Scientist: A proline sits at the start of a helix in this site, and several of the binder's side chains gather around it. What are the proteins?

Colleague: The target is a 2'-5' RNA ligase family protein from Haloglomus, possibly just one domain of it. Every structure and verdict on binding here is computed, and none is measured.

Scientist: Then the target sequence is: MPAYSLNVPVPSDVARLAAGLATECLTAEPREHHTMVLKRLGEAEDYRRLIGEVRDLLEGTGPIPARVEGVDTFEAPPSGQAPVAYLDVHSPGLMAVHEACCDIVDPFGQVLEGDEYEPHVTIARGGDAGQLRGRDAGPIDWEIERIDVWDAYHENVVESISLT

And the starting design, a 71-residue minibinder, is: GPKYNPKDPLFNKKFYEKWREFKAQMEKMGVELTKKEEKELKKEMVKMMYRGDEEARKRFEKKVREVIARR

Folding the sequences together gives this model.
């Protein structure tokens, strides 16, 4: 069944940074497709209506600044193998957009949403991923200019929302 | 009308101005925040700025007291 999310594409230098750090692990499972989840929408039958509400929410929102700096871990992630090593992302504007999206679609449990939401780019999980904790990374600054609608089942972008 | 934190294109600039002021206050009190504590308080400050109501402000203030109490 299709499950949709709003995802932020990451620039190639951020993706290369995450991929490079993952190669330092021997037993961790590397993340192959680097992106940032903004908000999960679930398996809504009428996701186009939800996308319309999101487009209205984002109207007038300009590009959102983001900064990667540092590596951290989720030691007890809500699901899947632990730990999860990730690039730490600093973006107050993206966090505000997440909060606004929660007014449209309630935060889901068993994932990092609502009070648990932290913008991040997953590097690797399980095995020896914990060795990456505290590693220097970045800083890399960019402007988020697009939000993608991601179909997790087909693993593709079905629609995009420009912030420009 | 209702006090919402609008989808202000200057939101990040306003956030960092308010955050800098807050950190200066904490420094004057002799409180040095950990990385984890900064993440917690930044989340609450974003919510306070976005929601713009008294409940959100009180929740932020409660979180500040909890962080200070950990000392």
């Amino acid at each position: 069944m299709p499950a949709y999310s709003l995802n932020v594409p990451v620039p190639s230098d951020v993706a290369r940074l995450a991929a490079g750090l993952a190669t330092e692990c021997l037993t961790a499972e590397p993340r192959e497709h680097h992106t940032m989840v903004l908000k999960r929408l679930g398996e809504a039958e009428d996701y186009r209506r939800l996308i319309g509400e999101v487009r209205d929410l984002l109207e007038g929102t300009g590009p959102i600044p983001a900064r990667v700096e540092g590596v951290d871990t989720f030691e007890a992630p809500p699901s899947g193998q632990a730990p999860v090593a990730y690039l730490d992302v600093h973006s107050p504007g993206l966090m505000a957009v997440h909060e606004a999206c929660c007014d449209i679609v309630d935060p889901f449990g068993q994932v990092l949403e609502g009070d648990e939401y932290e913008p991040h780019v997953t590097i690797a999980r399980g095995g020896d991923a914990g060795q990456l904790r505290g590693r220097d990374a970045g800083p890399i600054d960019w402007e988020i200019e697009r939000i993608d609608v991601w179909d997790a089942y087909h693993e593709n972008v079905v629609e995009s929302i420009s912030l420009t | 009308g209702p006090k919402y934190n609008p989808k202000d294109p200057l939101f990040n600039k306003k956030f960092y101005e308010k955050w800098r002021e807050f950190k200066a206050q904490m420094e004057k009190m002799g409180v040095e925040l950990t990385k984890k504590e900064e993440k917690e308080l930044k989340k609450e400050m974003v919510k306070m700025m976005y929601r713009g109501d008294e409940e959100a402000r009180k929740r932020f203030e409660k979180k500040v007291r909890e962080v200070i109490a950990r000392r």

Each step mutates the binder and is compared with the incumbent, the best design so far. What happens with Lys43Glu, in the second helix?

Colleague: It is strongly disfavored by the calculation. Lys43 lies against the target's Met95, forms a salt bridge with Glu118 and hydrogen-bonds to the backbone of Asp115. With glutamate, no reliable pose emerges, probably because it brings negative charge to an acidic patch.

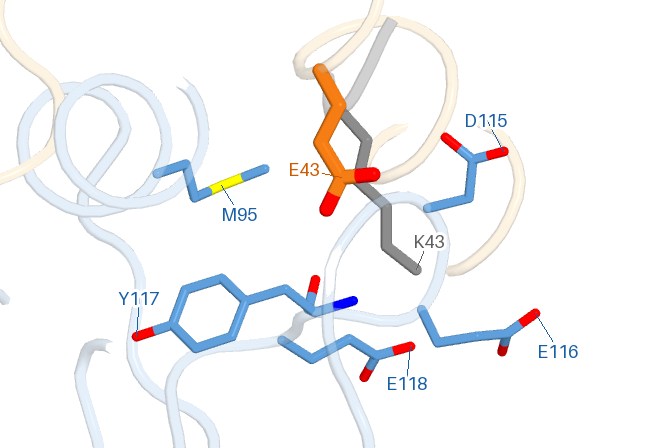
Lys43Glu, with the variant laid onto the earlier pose near Met95, Asp115 and Glu118, shows the old side chain in gray, the new in orange and target residues in blue. Dashes in these pictures mark polar contacts in a single prediction; only those that persist from model to model count as bonds in the text.

Scientist: And Phe15Leu, in the first helix?

Colleague: That is predicted to be harmless, with no real gain, so Phe15 stays. Both side chains rest on the target's Pro92, the proline you noticed. Nearby, the binder's Phe11 loses some contact while its Tyr16 gains some. A smaller hydrophobic group apparently serves here.

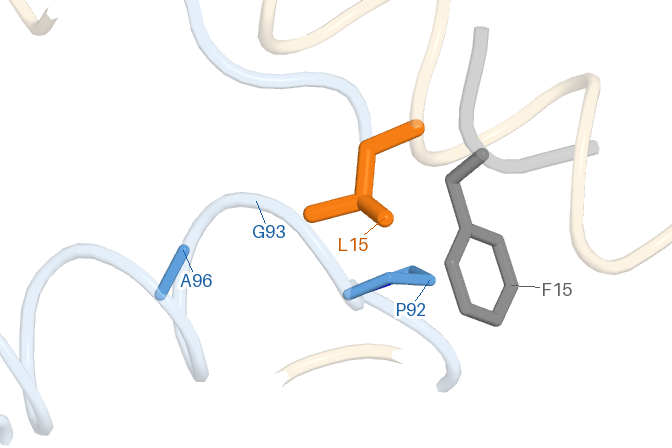
Phe15Leu is shown with the target's Pro92, Gly93 and Ala96.

Scientist: How does Lys43Arg fare?

Colleague: The calculation favors it, and it becomes the incumbent. Arginine keeps lysine's Met95 contact, Glu118 salt bridge and hydrogen bond to the Asp115 backbone, and also presses against the target's Asp115 and Glu116. Its broad, positive guanidinium group may cover this acidic loop more fully.

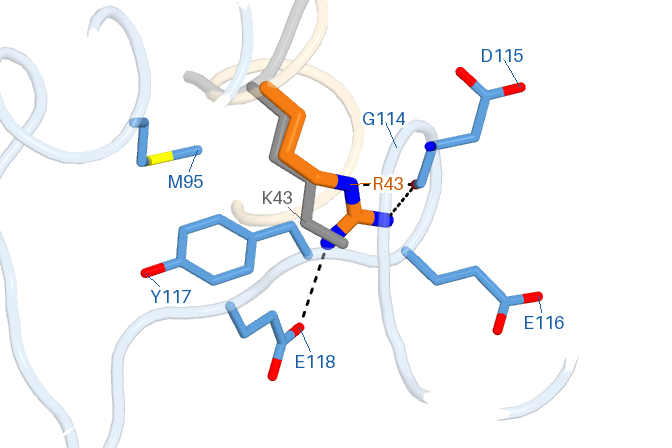
Lys43Arg appears beside the target's Met95, Asp115, Glu116 and Glu118.

Scientist: What about Val46Phe, a turn further along?

Colleague: It is predicted to be very harmful. Valine nestles among the target's Pro92, Met95 and Ala96, whereas the phenylalanine variant cannot be placed with confidence. Both are hydrophobic, so the likely problem is too little room for the ring.

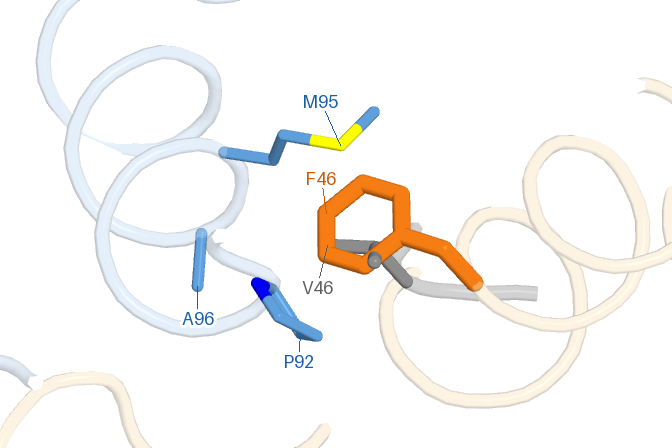
Val46Phe is drawn with the target's Pro92, Met95 and Ala96.

Scientist: Take Lys47Glu, on the same helix.

Colleague: That one is disfavored by the calculation. Lysine leans on the target's Glu99 and pairs with Asp115. The variant adopts a different pose, in which Glu47 hydrogen-bonds to the target's His90. Repulsion from lysine's acidic partners could explain the move.

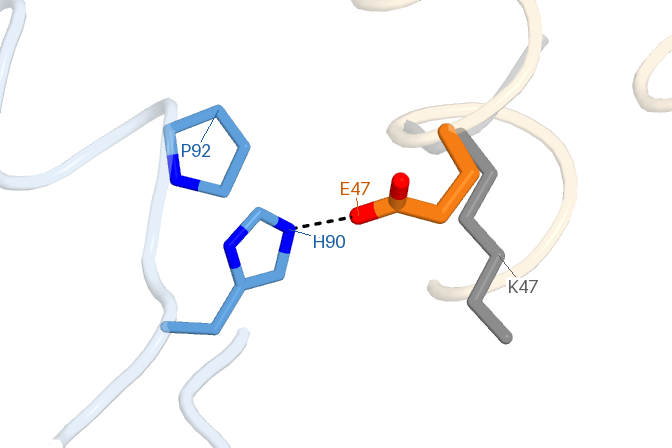
Lys47Glu is shown near the target's His90 and Pro92, with the old binder laid onto the new pose.

Scientist: What does Lys47Arg do?

Colleague: The prediction is essentially unchanged, and Lys47 remains. Arginine retains the salt bridge to the target's Asp115, adds one to Glu99 and hydrogen-bonds to the backbone of Gly114. Those additions bring no evident benefit, perhaps because lysine already supplies the charge that matters.

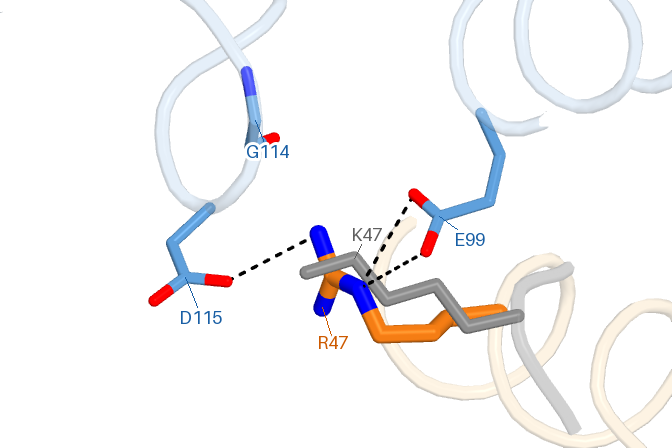
Lys47Arg appears with the target's Glu99, Gly114 and Asp115.

Scientist: Turn to the binder's N-terminal loop, with Lys7Gln.

Colleague: It is predicted to be harmless but no improvement, so lysine is kept. Lys7 lies along the target from Leu58 to Thr61 and hydrogen-bonds to the backbones of Leu57 and Glu59. Glutamine keeps the Leu57 bond and touches Gly60 and Thr61. The charge seems dispensable, plausibly because a neutral amide can also donate to backbone oxygens.

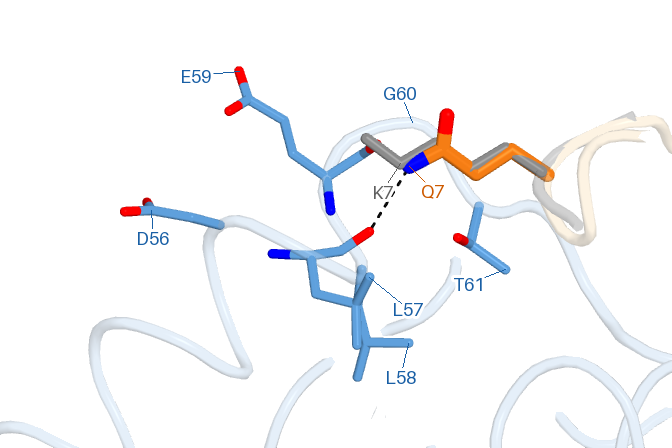
Lys7Gln is drawn alongside the target's Asp56 through Thr61.

Scientist: And Asn5Ser, in that same loop?

Colleague: This mutation is predicted to be helpful and joins Arg43 in the incumbent. Neither side chain touches the target consistently, so direct contacts don't explain it. The binder's Pro6 now reaches the target's Val97, Asn12 regains a hydrogen bond to the Pro65 backbone that lapsed with Lys43Arg, and Lys7 leaves Leu58. The loop may be settling differently.

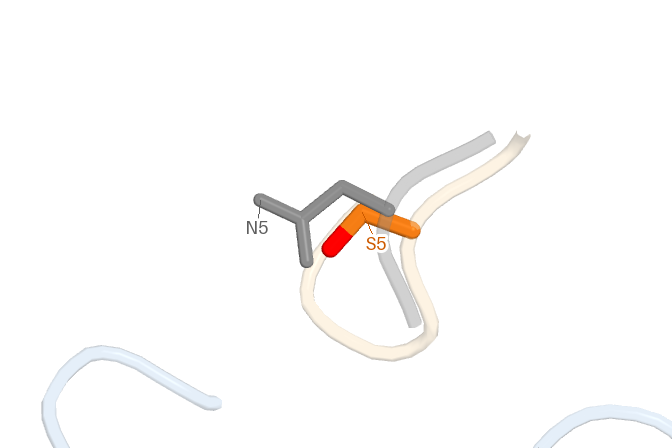
Asn5Ser is shown with no target residue close enough to draw.

Scientist: Where does Lys47Met come out?

Colleague: The calculation strongly disfavors it. Methionine still touches the target's Glu99 but cannot form the Asp115 salt bridge, and the binder's Arg43 loses contact with Glu116. Taken with the glutamate and arginine variants, this suggests that position 47 needs positive charge. The contacts don't explain why removing the charge costs more than reversing it.

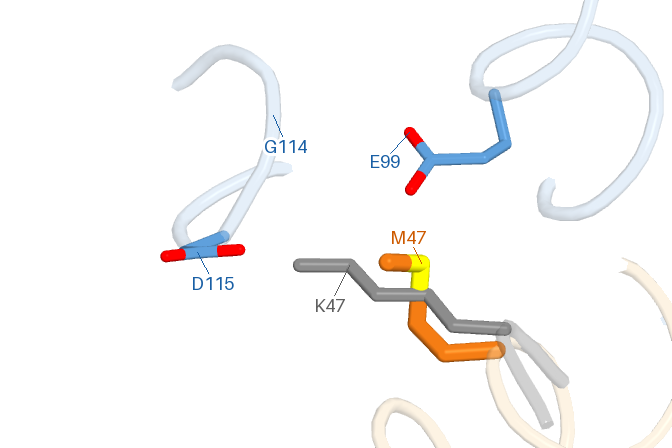
Lys47Met appears beside the target's Glu99, Gly114 and Asp115.

Scientist: What is the verdict on Arg43Tyr?

Colleague: It is predicted to be harmful. Tyrosine touches the target's Met95, Gly114 and Asp115 and hydrogen-bonds to Glu99, but gives up the Glu118 salt bridge and the bond to the Asp115 backbone. The binder's Arg59 also loses a salt bridge with Asp115. A neutral ring seems a poor substitute for a cation here.

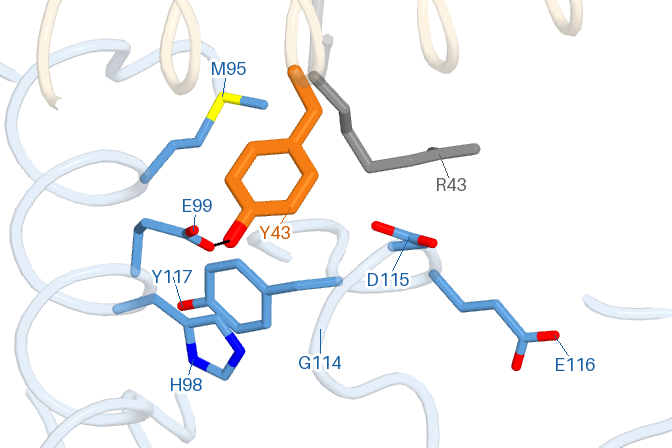
Arg43Tyr is drawn with the target's Met95, Glu99, Gly114 and Asp115.

Scientist: Back in the loop, what about Pro6Ile?

Colleague: It is strongly favored by the calculation, and the incumbent now carries Ser5, Ile6 and Arg43. Proline touches the target's Ala96 and Val97. Isoleucine keeps both and extends to Leu57 and Ala100, probably burying more of the hydrophobic surface where these target helices meet.

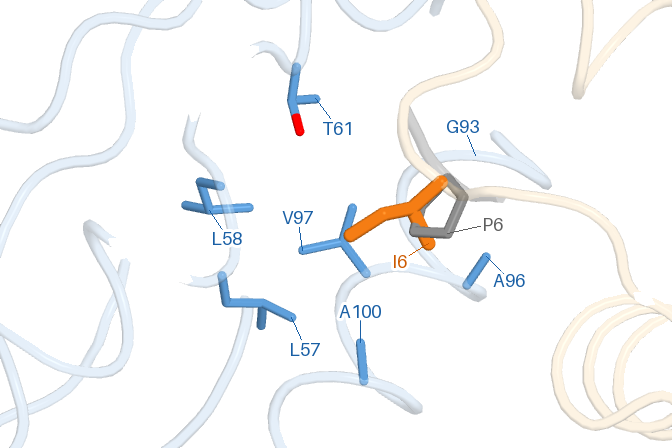
Pro6Ile is shown among the target's Leu57, Ala96, Val97 and Ala100.

Scientist: And Ile6Thr?

Colleague: That is predicted to be very harmful. Threonine retains the target's Ala96 and Val97 but falls short of Leu57 and Ala100, much as proline does. It is branched like isoleucine, yet shorter and polar, so hydrophobic reach looks like the useful property.

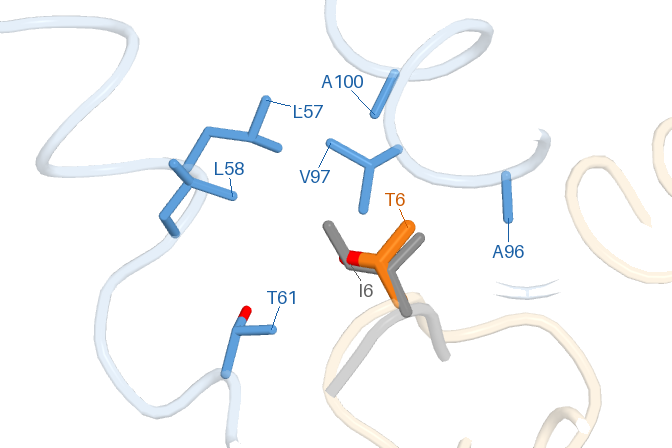
Ile6Thr appears among the target's Leu57, Ala96, Val97 and Ala100.

Scientist: How about Asn12Asp, in the first helix?

Colleague: The calculation is indifferent, and Asn12 stays. Asparagine hydrogen-bonds to the backbones of the target's Pro65 and Gly93. Aspartate keeps the Gly93 bond and still fits against Pro65 and Pro92, though the binder's Tyr50 loses a hydrogen bond to Asp103. Aspartate can accept hydrogen bonds but not donate them, and that appears sufficient.

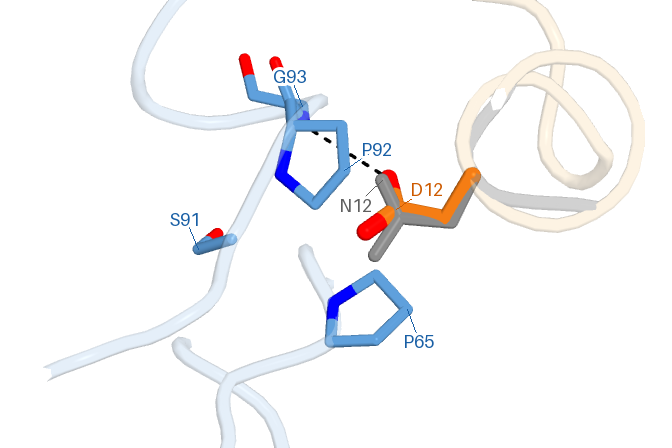
Asn12Asp is drawn with the target's Pro65, Pro92 and Gly93.

Scientist: What does Lys62Arg do, in the third helix?

Colleague: It is predicted to be harmless, without an advantage, and is not carried forward. Neither side chain has a lasting contact with the target, and the charge is the same.

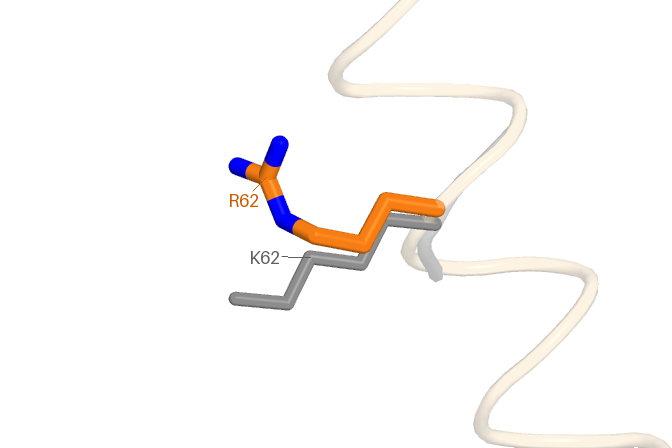
Lys62Arg is shown with no target residue within drawing range.

Scientist: And Lys58Glu, on that helix too?

Colleague: The calculation sees little difference, so the incumbent stands. Neither lysine nor glutamate engages the target steadily. Unlike the reversals at 43 and 47, this one is tolerated, suggesting that charge matters mainly where it faces the target's acids.

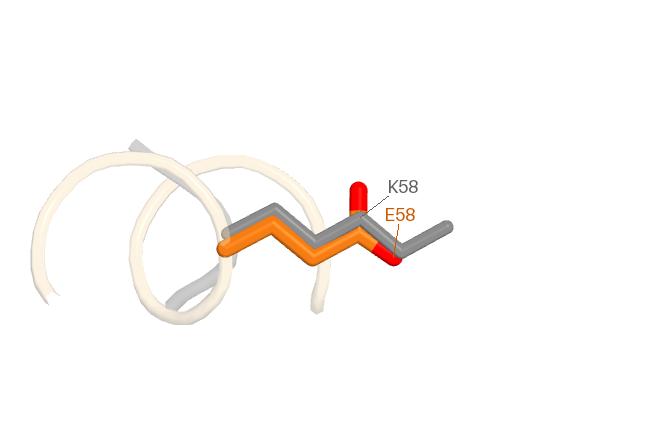
Lys58Glu appears with no target residue near enough to include.

Scientist: Consider Phe11Ile, in the first helix.

Colleague: The calculation disfavors it heavily. Phenylalanine covers the target's Pro92, Gly93 and Ala96, while isoleucine only grazes the last two. The binder's Asn12 also loses its bond to the Pro65 backbone, and Lys39 its packing against Glu118. A broad ring probably suits the shallow surface left by glycine and alanine better than a branched chain does.

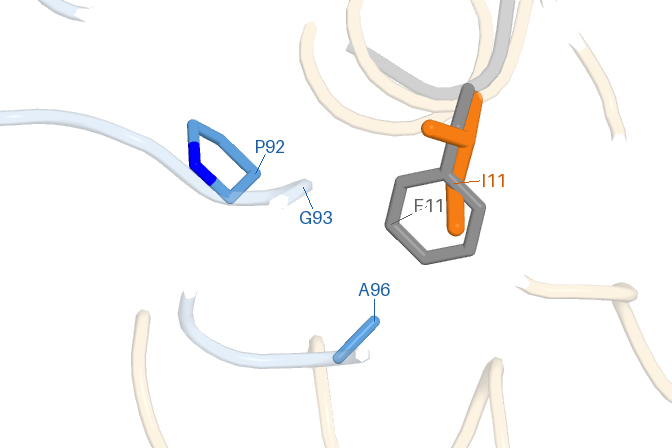
Phe11Ile is drawn against the target's Pro92, Gly93 and Ala96.

Scientist: What comes of Lys35Tyr, in the second helix?

Colleague: The mutation is predicted to be harmful. Lysine forms salt bridges with the target's Asp72 and Asp88, whereas tyrosine offers only a hydrogen bond to Asp88. A neutral hydroxyl presumably cannot replace a positive charge between these carboxylates.

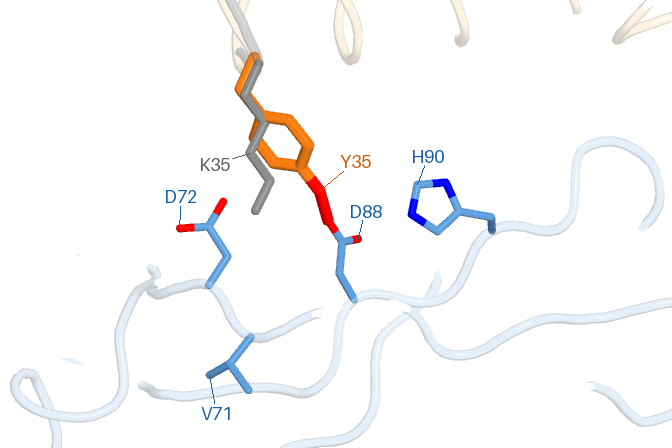
Lys35Tyr is shown near the target's Asp72, Asp88 and His90.

Scientist: And Arg51Asn, at the far end of that helix?

Colleague: It is disfavored by the calculation. Arginine lies against the target's Glu99 and forms salt bridges with it and Asp103. Asparagine keeps no consistent contact, likely lacking both the length and the charge.

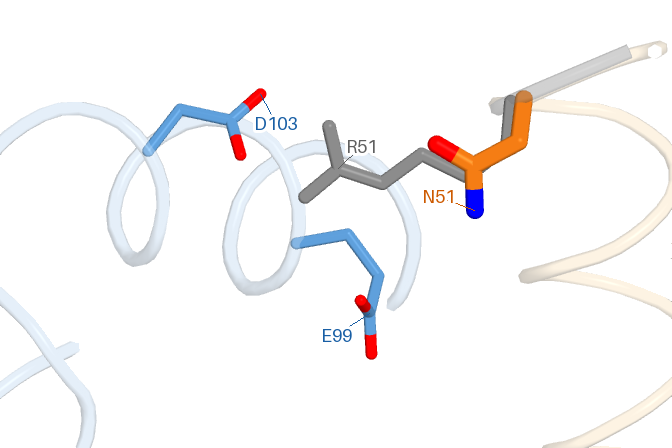
Arg51Asn appears with the target's Glu99 and Asp103.

Scientist: How does Asn12Met turn out?

Colleague: The prediction is that it is very harmful. Methionine touches only the target's Pro92, losing the backbone bonds to Pro65 and Gly93. The binder's Phe11 slips off Pro92 and Lys39 stops packing against Glu118, although Lys7 gains a bond to the Asp56 backbone. Since aspartate is tolerated, a short polar side chain that bonds to Gly93 seems to be what counts.

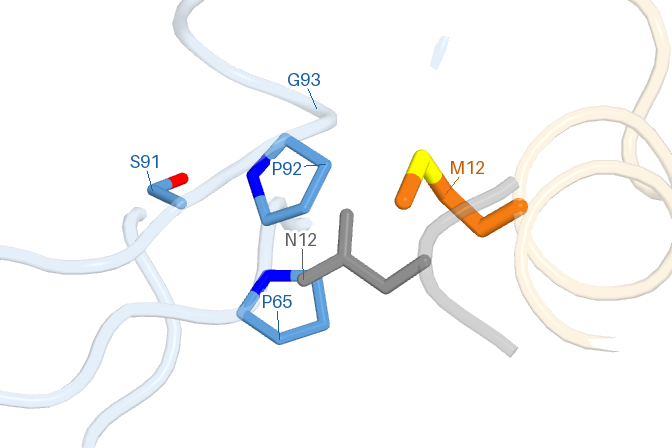
Asn12Met is drawn with the target's Pro65, Pro92 and Gly93.

Scientist: Which design is best overall?

Colleague: The one with Asn5Ser, Pro6Ile and Lys43Arg, which the calculation strongly favors over the start, with a confidently predicted interface. Its sequence is: GPKYSIKDPLFNKKFYEKWREFKAQMEKMGVELTKKEEKELKREMVKMMYRGDEEARKRFEKKVREVIARR

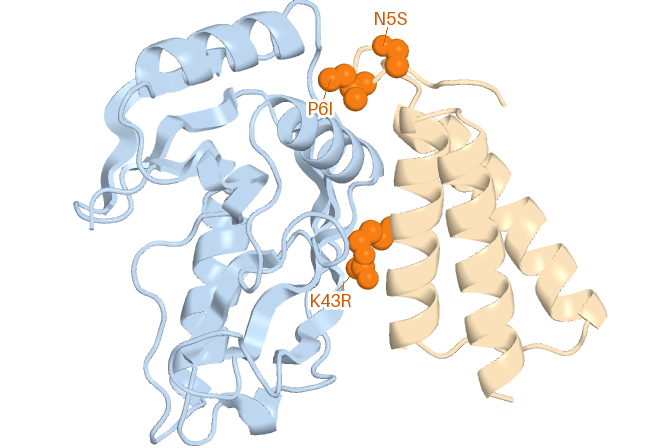
The whole final complex has the target in pale blue, the binder in pale orange and the side chains that differ from the start as orange spheres.

Scientist: So what does this target want from a binder?

Colleague: The predictions favor a closely fitted hydrophobic center with positive charges beside it. On the binder, that means isoleucine at 6 reaching the target's Leu57 and Ala100, an aromatic ring at 11 over Pro92, Gly93 and Ala96, and compact valine at 46. Position 12 suits asparagine or aspartate, bonded to the target's Gly93 backbone. Serine at 5 is favored, perhaps indirectly, while 7, 15, 58 and 62 tolerate the alternatives tried.

For the target's acids, the predictions favor Lys35 facing Asp72 and Asp88, Arg43 at Glu118, lysine or arginine at 47 by Asp115, and Arg51 at Glu99 and Asp103. The binder's Lys39 and Tyr50 also make contacts, though no step tests them. The changes to avoid, by these predictions, are neutralizing or reversing those tested charges, crowding position 46, shrinking the side chains at 6 or 11, and putting a long hydrophobic one at 12.